User: The target is small ribosomal subunit protein uS10 from Fusobacterium nucleatum subsp. nucleatum. Its site spans a helix, strands and loops.

Target: MASNKLRIYLKAYDHTLLDESAKRIAESAKKSGAIVAGPMPLPTKIRKYTVLRSVHVNKDSREQFEMRVHRRMIELVNSTDKAISSLTSVHLPAGVGIEIKQV

Starting antibody Fv: VH: QVQLQQSGPRLVRPSQTLSLTCAISGDSISLGKYPYSWIRQSPSRGLEWLGRTEGFGELWNKYAVSVESRITVNPDTSRNQFTLQLNSVTPEDTALYYCARTLGGQLLSFALGYWGQGTLVTVSS VL: QSALTQPASVSGSPGQSITISCTGTSSDIGFRFLIHWYQQHPDKAPKVLLYETNKRPSGVSSRFSGSKSGNTASLTISGLQAEDQADYHCQSLALNSEAVFGGGTKLTVL

The predicted pose of the binder on its target:
Amino acid sequence: MASNKLRIYLKAYDHTLLDESAKRIAESAKKSGAIVAGPMPLPTKIRKYTVLRSVHVNKDSREQFEMRVHRRMIELVNSTDKAISSLTSVHLPAGVGIEIKQV
Amino acid sequence: QVQLQQSGPRLVRPSQTLSLTCAISGDSISLGKYPYSWIRQSPSRGLEWLGRTEGFGELWNKYAVSVESRITVNPDTSRNQFTLQLNSVTPEDTALYYCARTLGGQLLSFALGYWGQGTLVTVSS
Amino acid sequence: QSALTQPASVSGSPGQSITISCTGTSSDIGFRFLIHWYQQHPDKAPKVLLYETNKRPSGVSSRFSGSKSGNTASLTISGLQAEDQADYHCQSLALNSEAVFGGGTKLTVL
């Protein structure tokens, strides 16, 4: 019974691409008979990177870069093998990351 | 035609960092269309998936729980390659290391269609 | 989380059909997801043999077929040939999206 509930996490730099992808996944899962909650937004994650500019010329210089990662979550209740199989046929564009967890 | 060519040292001392590089031809890691993975193989544990990158940065990486505290997989889009760094190695990290790319970009498939030649790394004093 | 279970070895004679199983639990591995099979000859990298349970990449013989029932996936090799002697590995996803391999099966052609 607990194995029929899955959370699908989506992330991307481009929030429009993310929302389109989340919608396609939710619609595919609904068509396959799963009960779908979401897509719902999750807090935007800010990632900072420190990069050495050059070891050859200027080894002590550093730069920091900031990227905003938008996130969405979709929850599937009563997910079946058919619903999961239908998700494998969904084609997502480059730049959308996905992770699945059982609740 | 996708080809993966591995390079890196074959002997690493305990507590040091294991570093391997996988150069990609026939595909561009910067397109972010296909995940790239590191896998290792030992007689005692068989094949072990270590982690993958999708070419954009750390948030697009996934690591096996068993190594997540010690592993980094870094894409290098300018050189069309990606690297494995495994910190604080022990003799138990001795294995044959492979890089691989998925066969396709389909959601949740992650079949590993293209493999590097393998690099045997020995962790010994 | 859970390992995929394969028999350690199987054997068969040329011309026979053999089946290699890959079993997992439904609660924490990707039998809700697709199963992939790899063939590995000695001193060579693994090679994808079947993907998504039963699909063959270009260049893989139709002698190799795959199926899945319940928590068990099967690789069937018909018309066994000497060059089929190799290790065979199954792979899927765990529910935390980690790739998970079976322990491998050594096929001996008698």

Reply: All structures and binding outcomes here are computed, not measured. Numbering runs sequentially along each chain.

User: Light-chain Ser97 hydrogen-bonds to the backbone of target Ile100. Could Ser97→Phe give a tighter hold?

Reply: No, a looser predicted hold, so serine stays. No reliable pose emerges; the ring may be too bulky.

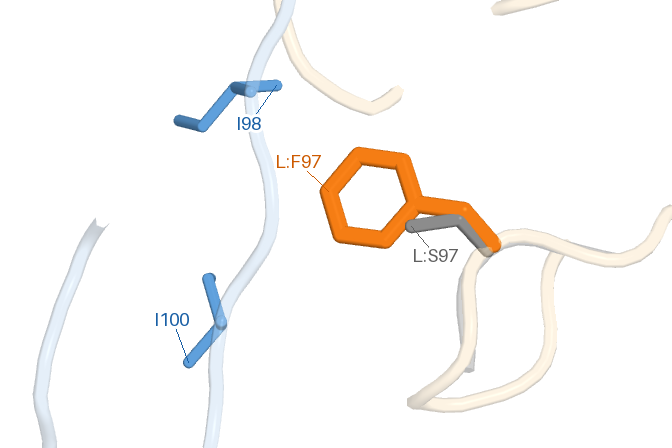
Light-chain Ser97→Phe near target Ile98 and Ile100, with the old side chain gray, the new orange and target residues blue. The close-ups each come from a single predicted structure, whose polar contacts are dashed; the description keeps to bonds found in a majority of the models.

User: Heavy-chain Leu107 rests against target Ile25, Leu87 and Ile98. Verdict on Leu107→Ile?

Reply: Neutral in the prediction, so it is not kept. Isoleucine retains those contacts and adds target Leu92, suggesting either shape suits this hydrophobic patch.

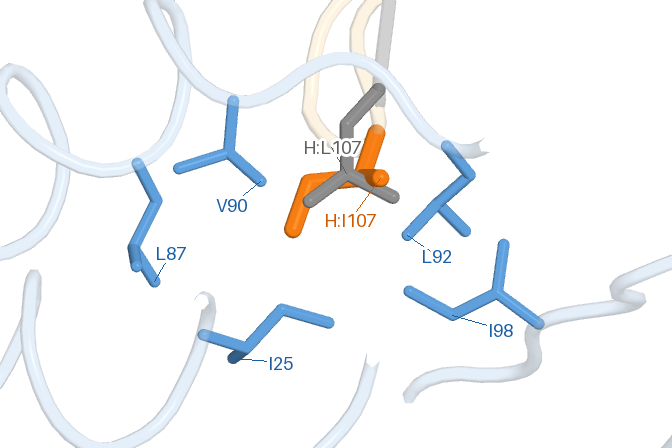
Heavy-chain Leu107→Ile near target Ile25, Leu87, Leu92 and Ile98.

User: Now Leu107→Ile joins light-chain Arg32→Gly and Ser97→Thr. Arg32 hydrogen-bonds to target Asn4 and touches Ile84. Is this design going to bind worse?

Reply: No, it is predicted to bind better, becoming the best design so far. Heavy-chain Ile107 meets target Ile98, while light-chain Gly32 and Thr97 only graze the surface. These contacts do not explain the gain.

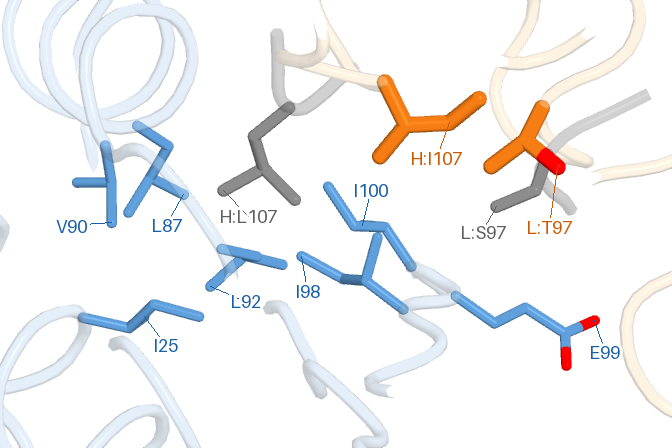
Heavy-chain Leu107→Ile and light-chain Ser97→Thr near target Ile98 and Ile100.

User: Heavy-chain Gly105 has no steady contact, and Gln106 touches target Thr88, Ser89 and His91. Light-chain Gly30 grazes target Asp81, and Leu34 meets target Thr88. True or false: heavy-chain Gly105→Pro and Gln106→Lys with light-chain Gly30→Arg and Leu34→Lys weaken binding.

Reply: False, predicted binding strengthens, and all four carry forward. Arg30 forms a salt bridge with target Asp81, and Lys34 adds a hydrogen bond to target Ser85. The heavy-chain pair makes little contact. Polar pairing with the helix may help, though no swap is isolated.

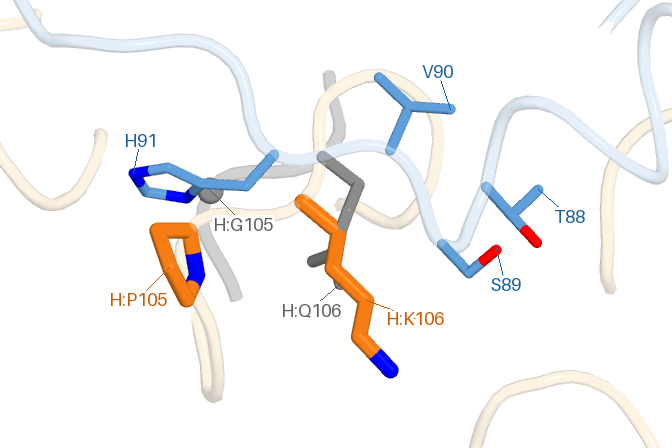
Heavy-chain Gln106→Lys and Gly105→Pro near target Thr88 through His91.

User: Heavy-chain Leu59 has a backbone hydrogen bond to target Lys11 and touches Arg47. Heavy-chain Pro105 grazes target His91 and Leu92, while Ile107 meets target Ile25 and Leu92. With Leu59→Trp, Pro105→Val and Ile107→Val, is the binder stronger or weaker?

Reply: Weaker, as modelled, so they are dropped. Val107 gains a backbone hydrogen bond with target Val90, but heavy-chain Phe56 leaves target Ala94 and Gly95, and heavy-chain Leu108 leaves target Leu87. Lost packing may outweigh new bonds.

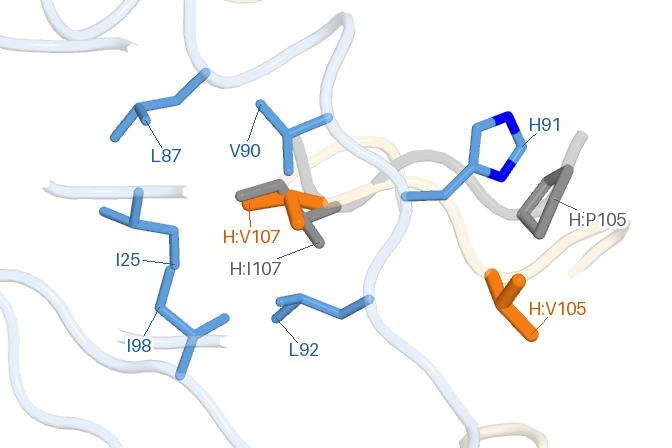
Heavy-chain Ile107→Val and Pro105→Val near target Val90, His91 and Leu92.

User: Heavy-chain Lys106 skims target Thr88 and Val90; light-chain Gly32 skims the helix. Would heavy-chain Leu59→Tyr and Lys106→Asn with light-chain Gly32→Tyr beat the best design so far?

Reply: Probably not; they are predicted to be even, so nothing changes. Tyr59 spreads across target Lys11, Lys45, Arg47 and Val69, Asn106 bonds to the target backbone, and Tyr32 meets target Ile84. Packing lost elsewhere may cancel these gains.

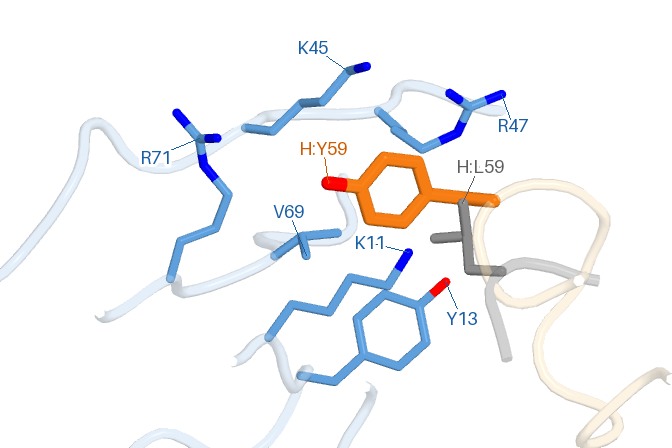
Heavy-chain Leu59→Tyr near target Lys11, Lys45, Arg47 and Val69.

User: Heavy-chain Phe56 covers target Ala94 and Gly95, while Trp60 covers target Lys11 through Tyr13 and Gly95. Could heavy-chain Phe56→Lys, Trp60→Gln and Pro105→Lys with light-chain Lys34→Pro tighten the hold?

Reply: No, the predicted hold loosens, and none is kept. Gln60 bonds to the target backbone but leaves target Lys11 through Tyr13, and Pro34 lacks the bond to target Ser85. Losing broad aromatic surfaces plausibly contributes.

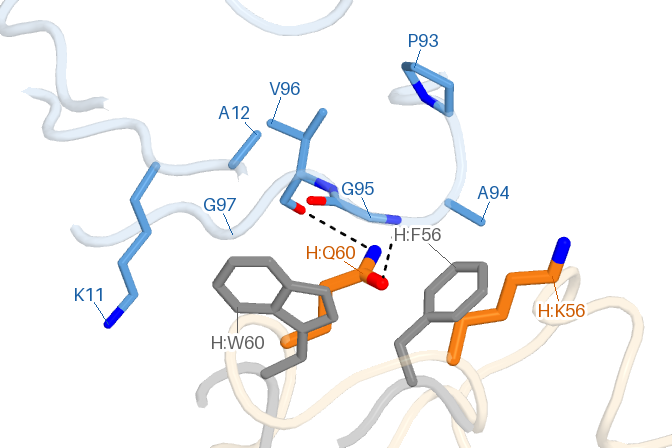
Heavy-chain Trp60→Gln and Phe56→Lys near target Ala94, Gly95 and Val96.

User: Heavy-chain Leu108 sits against target Leu87, Thr88 and Ile100. Verdict on heavy-chain Phe56→Gln, Pro105→His, Ile107→Phe and Leu108→Tyr?

Reply: Detrimental to predicted binding, so they are discarded. Phe107 reaches target Thr88 and Ile98, but Tyr108 only brushes target Thr88 and Ser89. The patch may fit aliphatic side chains better than rings.

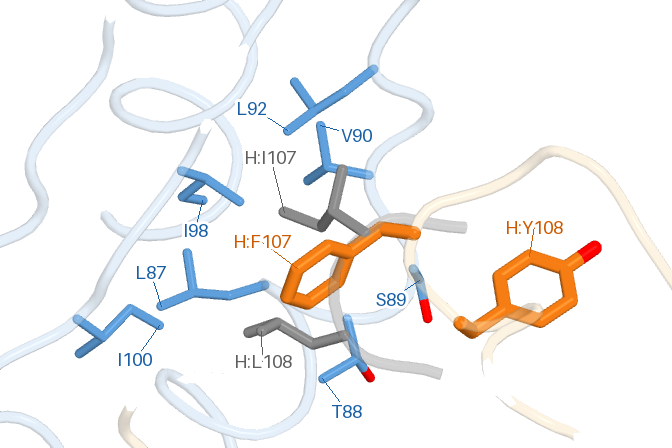
Heavy-chain Ile107→Phe and Leu108→Tyr near target Leu87, Thr88 and Ile98.

User: Light-chain Phe33 touches target Ile84, Leu95 meets target Leu6, Ile100 and Gln102, and Asn96 grazes target Ile100. Will light-chain Phe33→Val, Leu95→Ile and Asn96→Ser with heavy-chain Pro105→Ile bind worse?

Reply: Yes, far worse in the prediction; none stays. Val33 scarcely reaches target Ile84, and Ile95 loses target Ile100. These beta-branched replacements may lack the necessary reach.

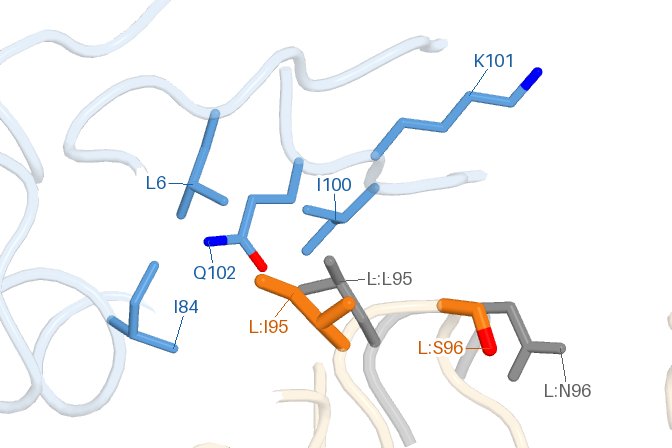
Light-chain Leu95→Ile and Asn96→Ser near target Leu6, Ile100 and Gln102.

User: Heavy-chain Leu59 and Trp60 both contact target Lys11, while Lys106 and Leu108 lie by target Thr88. True or false: Leu59→Met, Trp60→Lys, Lys106→Asn and Leu108→Ile weaken binding.

Reply: True, predicted binding weakens, so they are dropped. The pose shifts, and Lys60 finds no stable partner, although Asn106 bonds to the target backbone. A positive charge may be a poor substitute for a ring beside target Lys11.

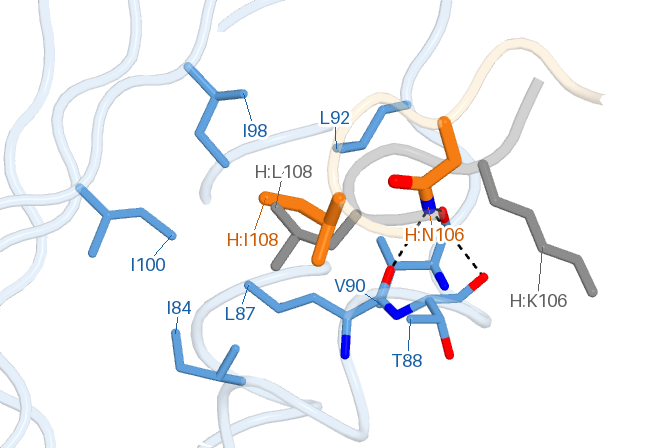
Heavy-chain Leu108→Ile and Lys106→Asn near target Leu87, Thr88 and Val90.

User: Heavy-chain Glu58 has no lasting target contact. With Glu58→Pro, would you call the binder stronger or weaker?

Reply: Slightly stronger, as modelled, making this the best design so far. Proline has no lasting contact either, so contacts offer no explanation. It may stiffen the CDR-H2 loop.

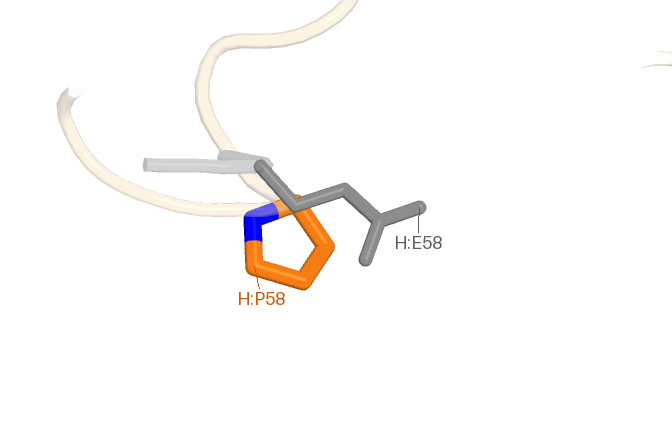
Heavy-chain Glu58→Pro, with no target residue close enough to draw.

User: Heavy-chain Leu108 now also touches target Ile98, and light-chain Lys34 touches only target Thr88. Would heavy-chain Leu59→Ser and Leu108→Tyr with light-chain Lys34→Asn beat the best design so far?

Reply: Probably not; it is predicted to fall far short and is set aside. Without a dependable pose the cause is unclear, though replacing both leucines with more polar residues could cost packing.

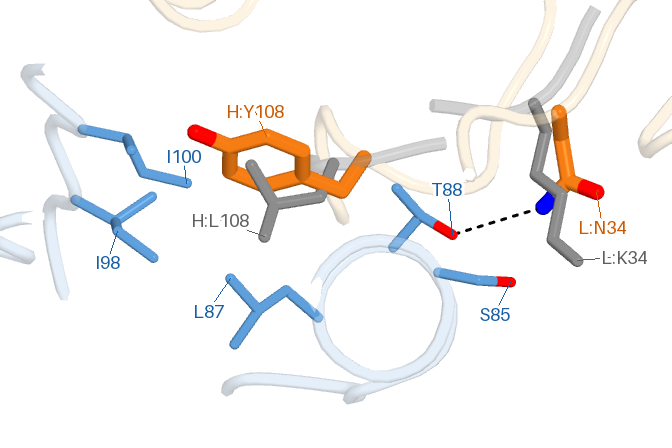
Heavy-chain Leu108→Tyr and light-chain Lys34→Asn near target Leu87 and Thr88.

User: Heavy-chain Trp60 covers target Ala12, Tyr13 and Gly95, and Lys106 grazes target Val90. Light-chain Phe33 meets target Ile84, while Leu93 has no steady partner. Could heavy-chain Trp60→Phe and Lys106→Arg with light-chain Phe33→Leu and Leu93→Asn tighten the hold?

Reply: No, a looser hold is expected; none is kept. The pose shifts: Phe60 still packs and Arg106 bonds to target His91, but Leu33 trades target Ile84 for Asp81 and Ser85. Disturbed light-chain packing may contribute.

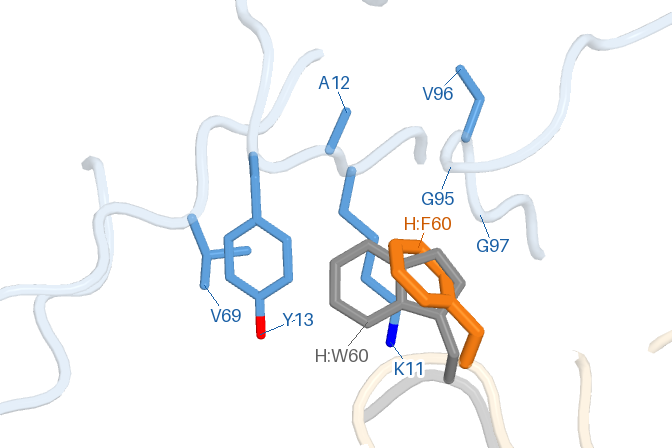
Heavy-chain Trp60→Phe near target Lys11, Tyr13 and Gly95.

User: Heavy-chain Gly57 lacks steady contact, and light-chain Phe31 rests on target Leu6. Verdict on heavy-chain Gly57→Asn with light-chain Phe31→Ser and Phe33→Leu?

Reply: Strongly detrimental in the prediction, so they are discarded. Ser31 bonds to target Asp81 instead of covering Leu6, Leu33 keeps target Ile84, and Asn57 makes little contact. The pose shifts, and heavy-chain Leu59 loses its bond to target Lys11, suggesting disruption across both chains.

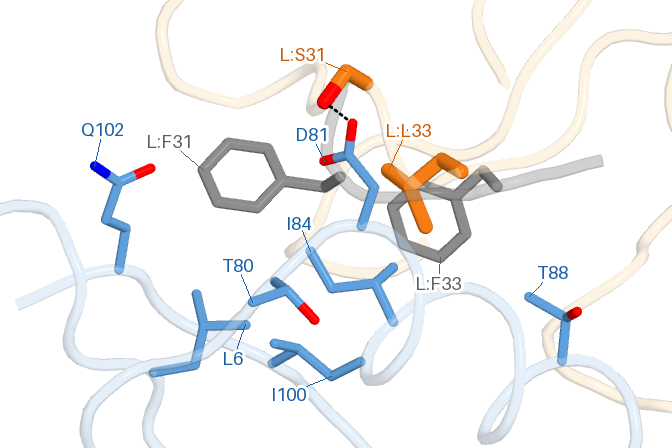
Light-chain Phe31→Ser and Phe33→Leu near target Leu6, Asp81 and Ile84.

User: Heavy-chain Pro105 now rests on target His91. Will heavy-chain Leu59→Tyr and Pro105→Ile with light-chain Phe31→Ile bind worse?

Reply: Yes, worse as predicted; none stays. Tyr59 bonds to target Lys45 and Ile105 makes a backbone bond with target Leu92, but Ile31 loses steady contact. Losing the ring against target Leu6 may matter more.

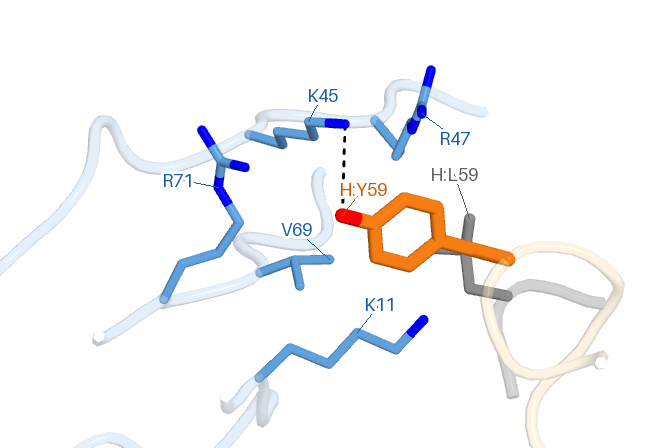
Heavy-chain Leu59→Tyr near target Lys11, Lys45 and Val69.

User: Which design is best overall, and what does this target want?

Reply: The best carries heavy-chain Glu58→Pro, Gly105→Pro, Gln106→Lys and Leu107→Ile, with light-chain Gly30→Arg, Arg32→Gly, Leu34→Lys and Ser97→Thr. It is predicted to bind far better than the start, with moderate confidence in its interface.

Final design: VH: QVQLQQSGPRLVRPSQTLSLTCAISGDSISLGKYPYSWIRQSPSRGLEWLGRTEGFGPLWNKYAVSVESRITVNPDTSRNQFTLQLNSVTPEDTALYYCARTLGPKILSFALGYWGQGTLVTVSS VL: QSALTQPASVSGSPGQSITISCTGTSSDIRFGFKIHWYQQHPDKAPKVLLYETNKRPSGVSSRFSGSKSGNTASLTISGLQAEDQADYHCQSLALNTEAVFGGGTKLTVL

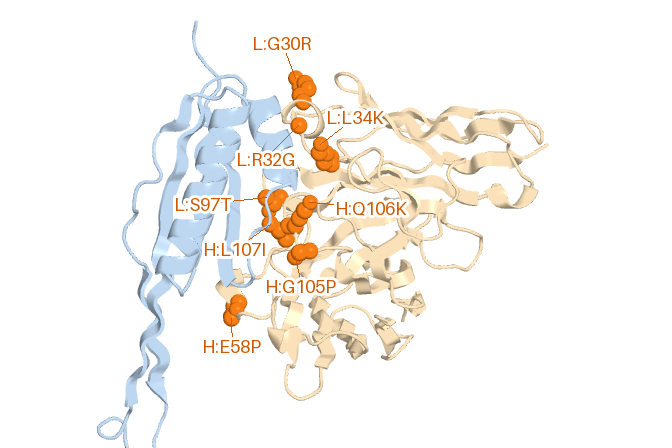
The final complex, with the target pale blue, the binder pale orange and changed side chains as orange spheres.

The predictions favor aromatic rings at heavy-chain 56 and 60, around target Gly95 and Tyr13, and at light-chain 31 and 33, against target Leu6 and Ile84. They favor leucines at heavy-chain 108 and light-chain 95 around target Ile100, and a backbone bond from heavy-chain 59 to target Lys11. Heavy-chain Pro105 beside target His91, and positive side chains at light-chain 30 and 34 near the helix, also appear suitable.

They disfavor tyrosine at heavy-chain 108, phenylalanine at light-chain 97, and trading hydrophobic packing for extra hydrogen bonds. Most swaps come in groups, so these preferences for individual positions are largely inferences.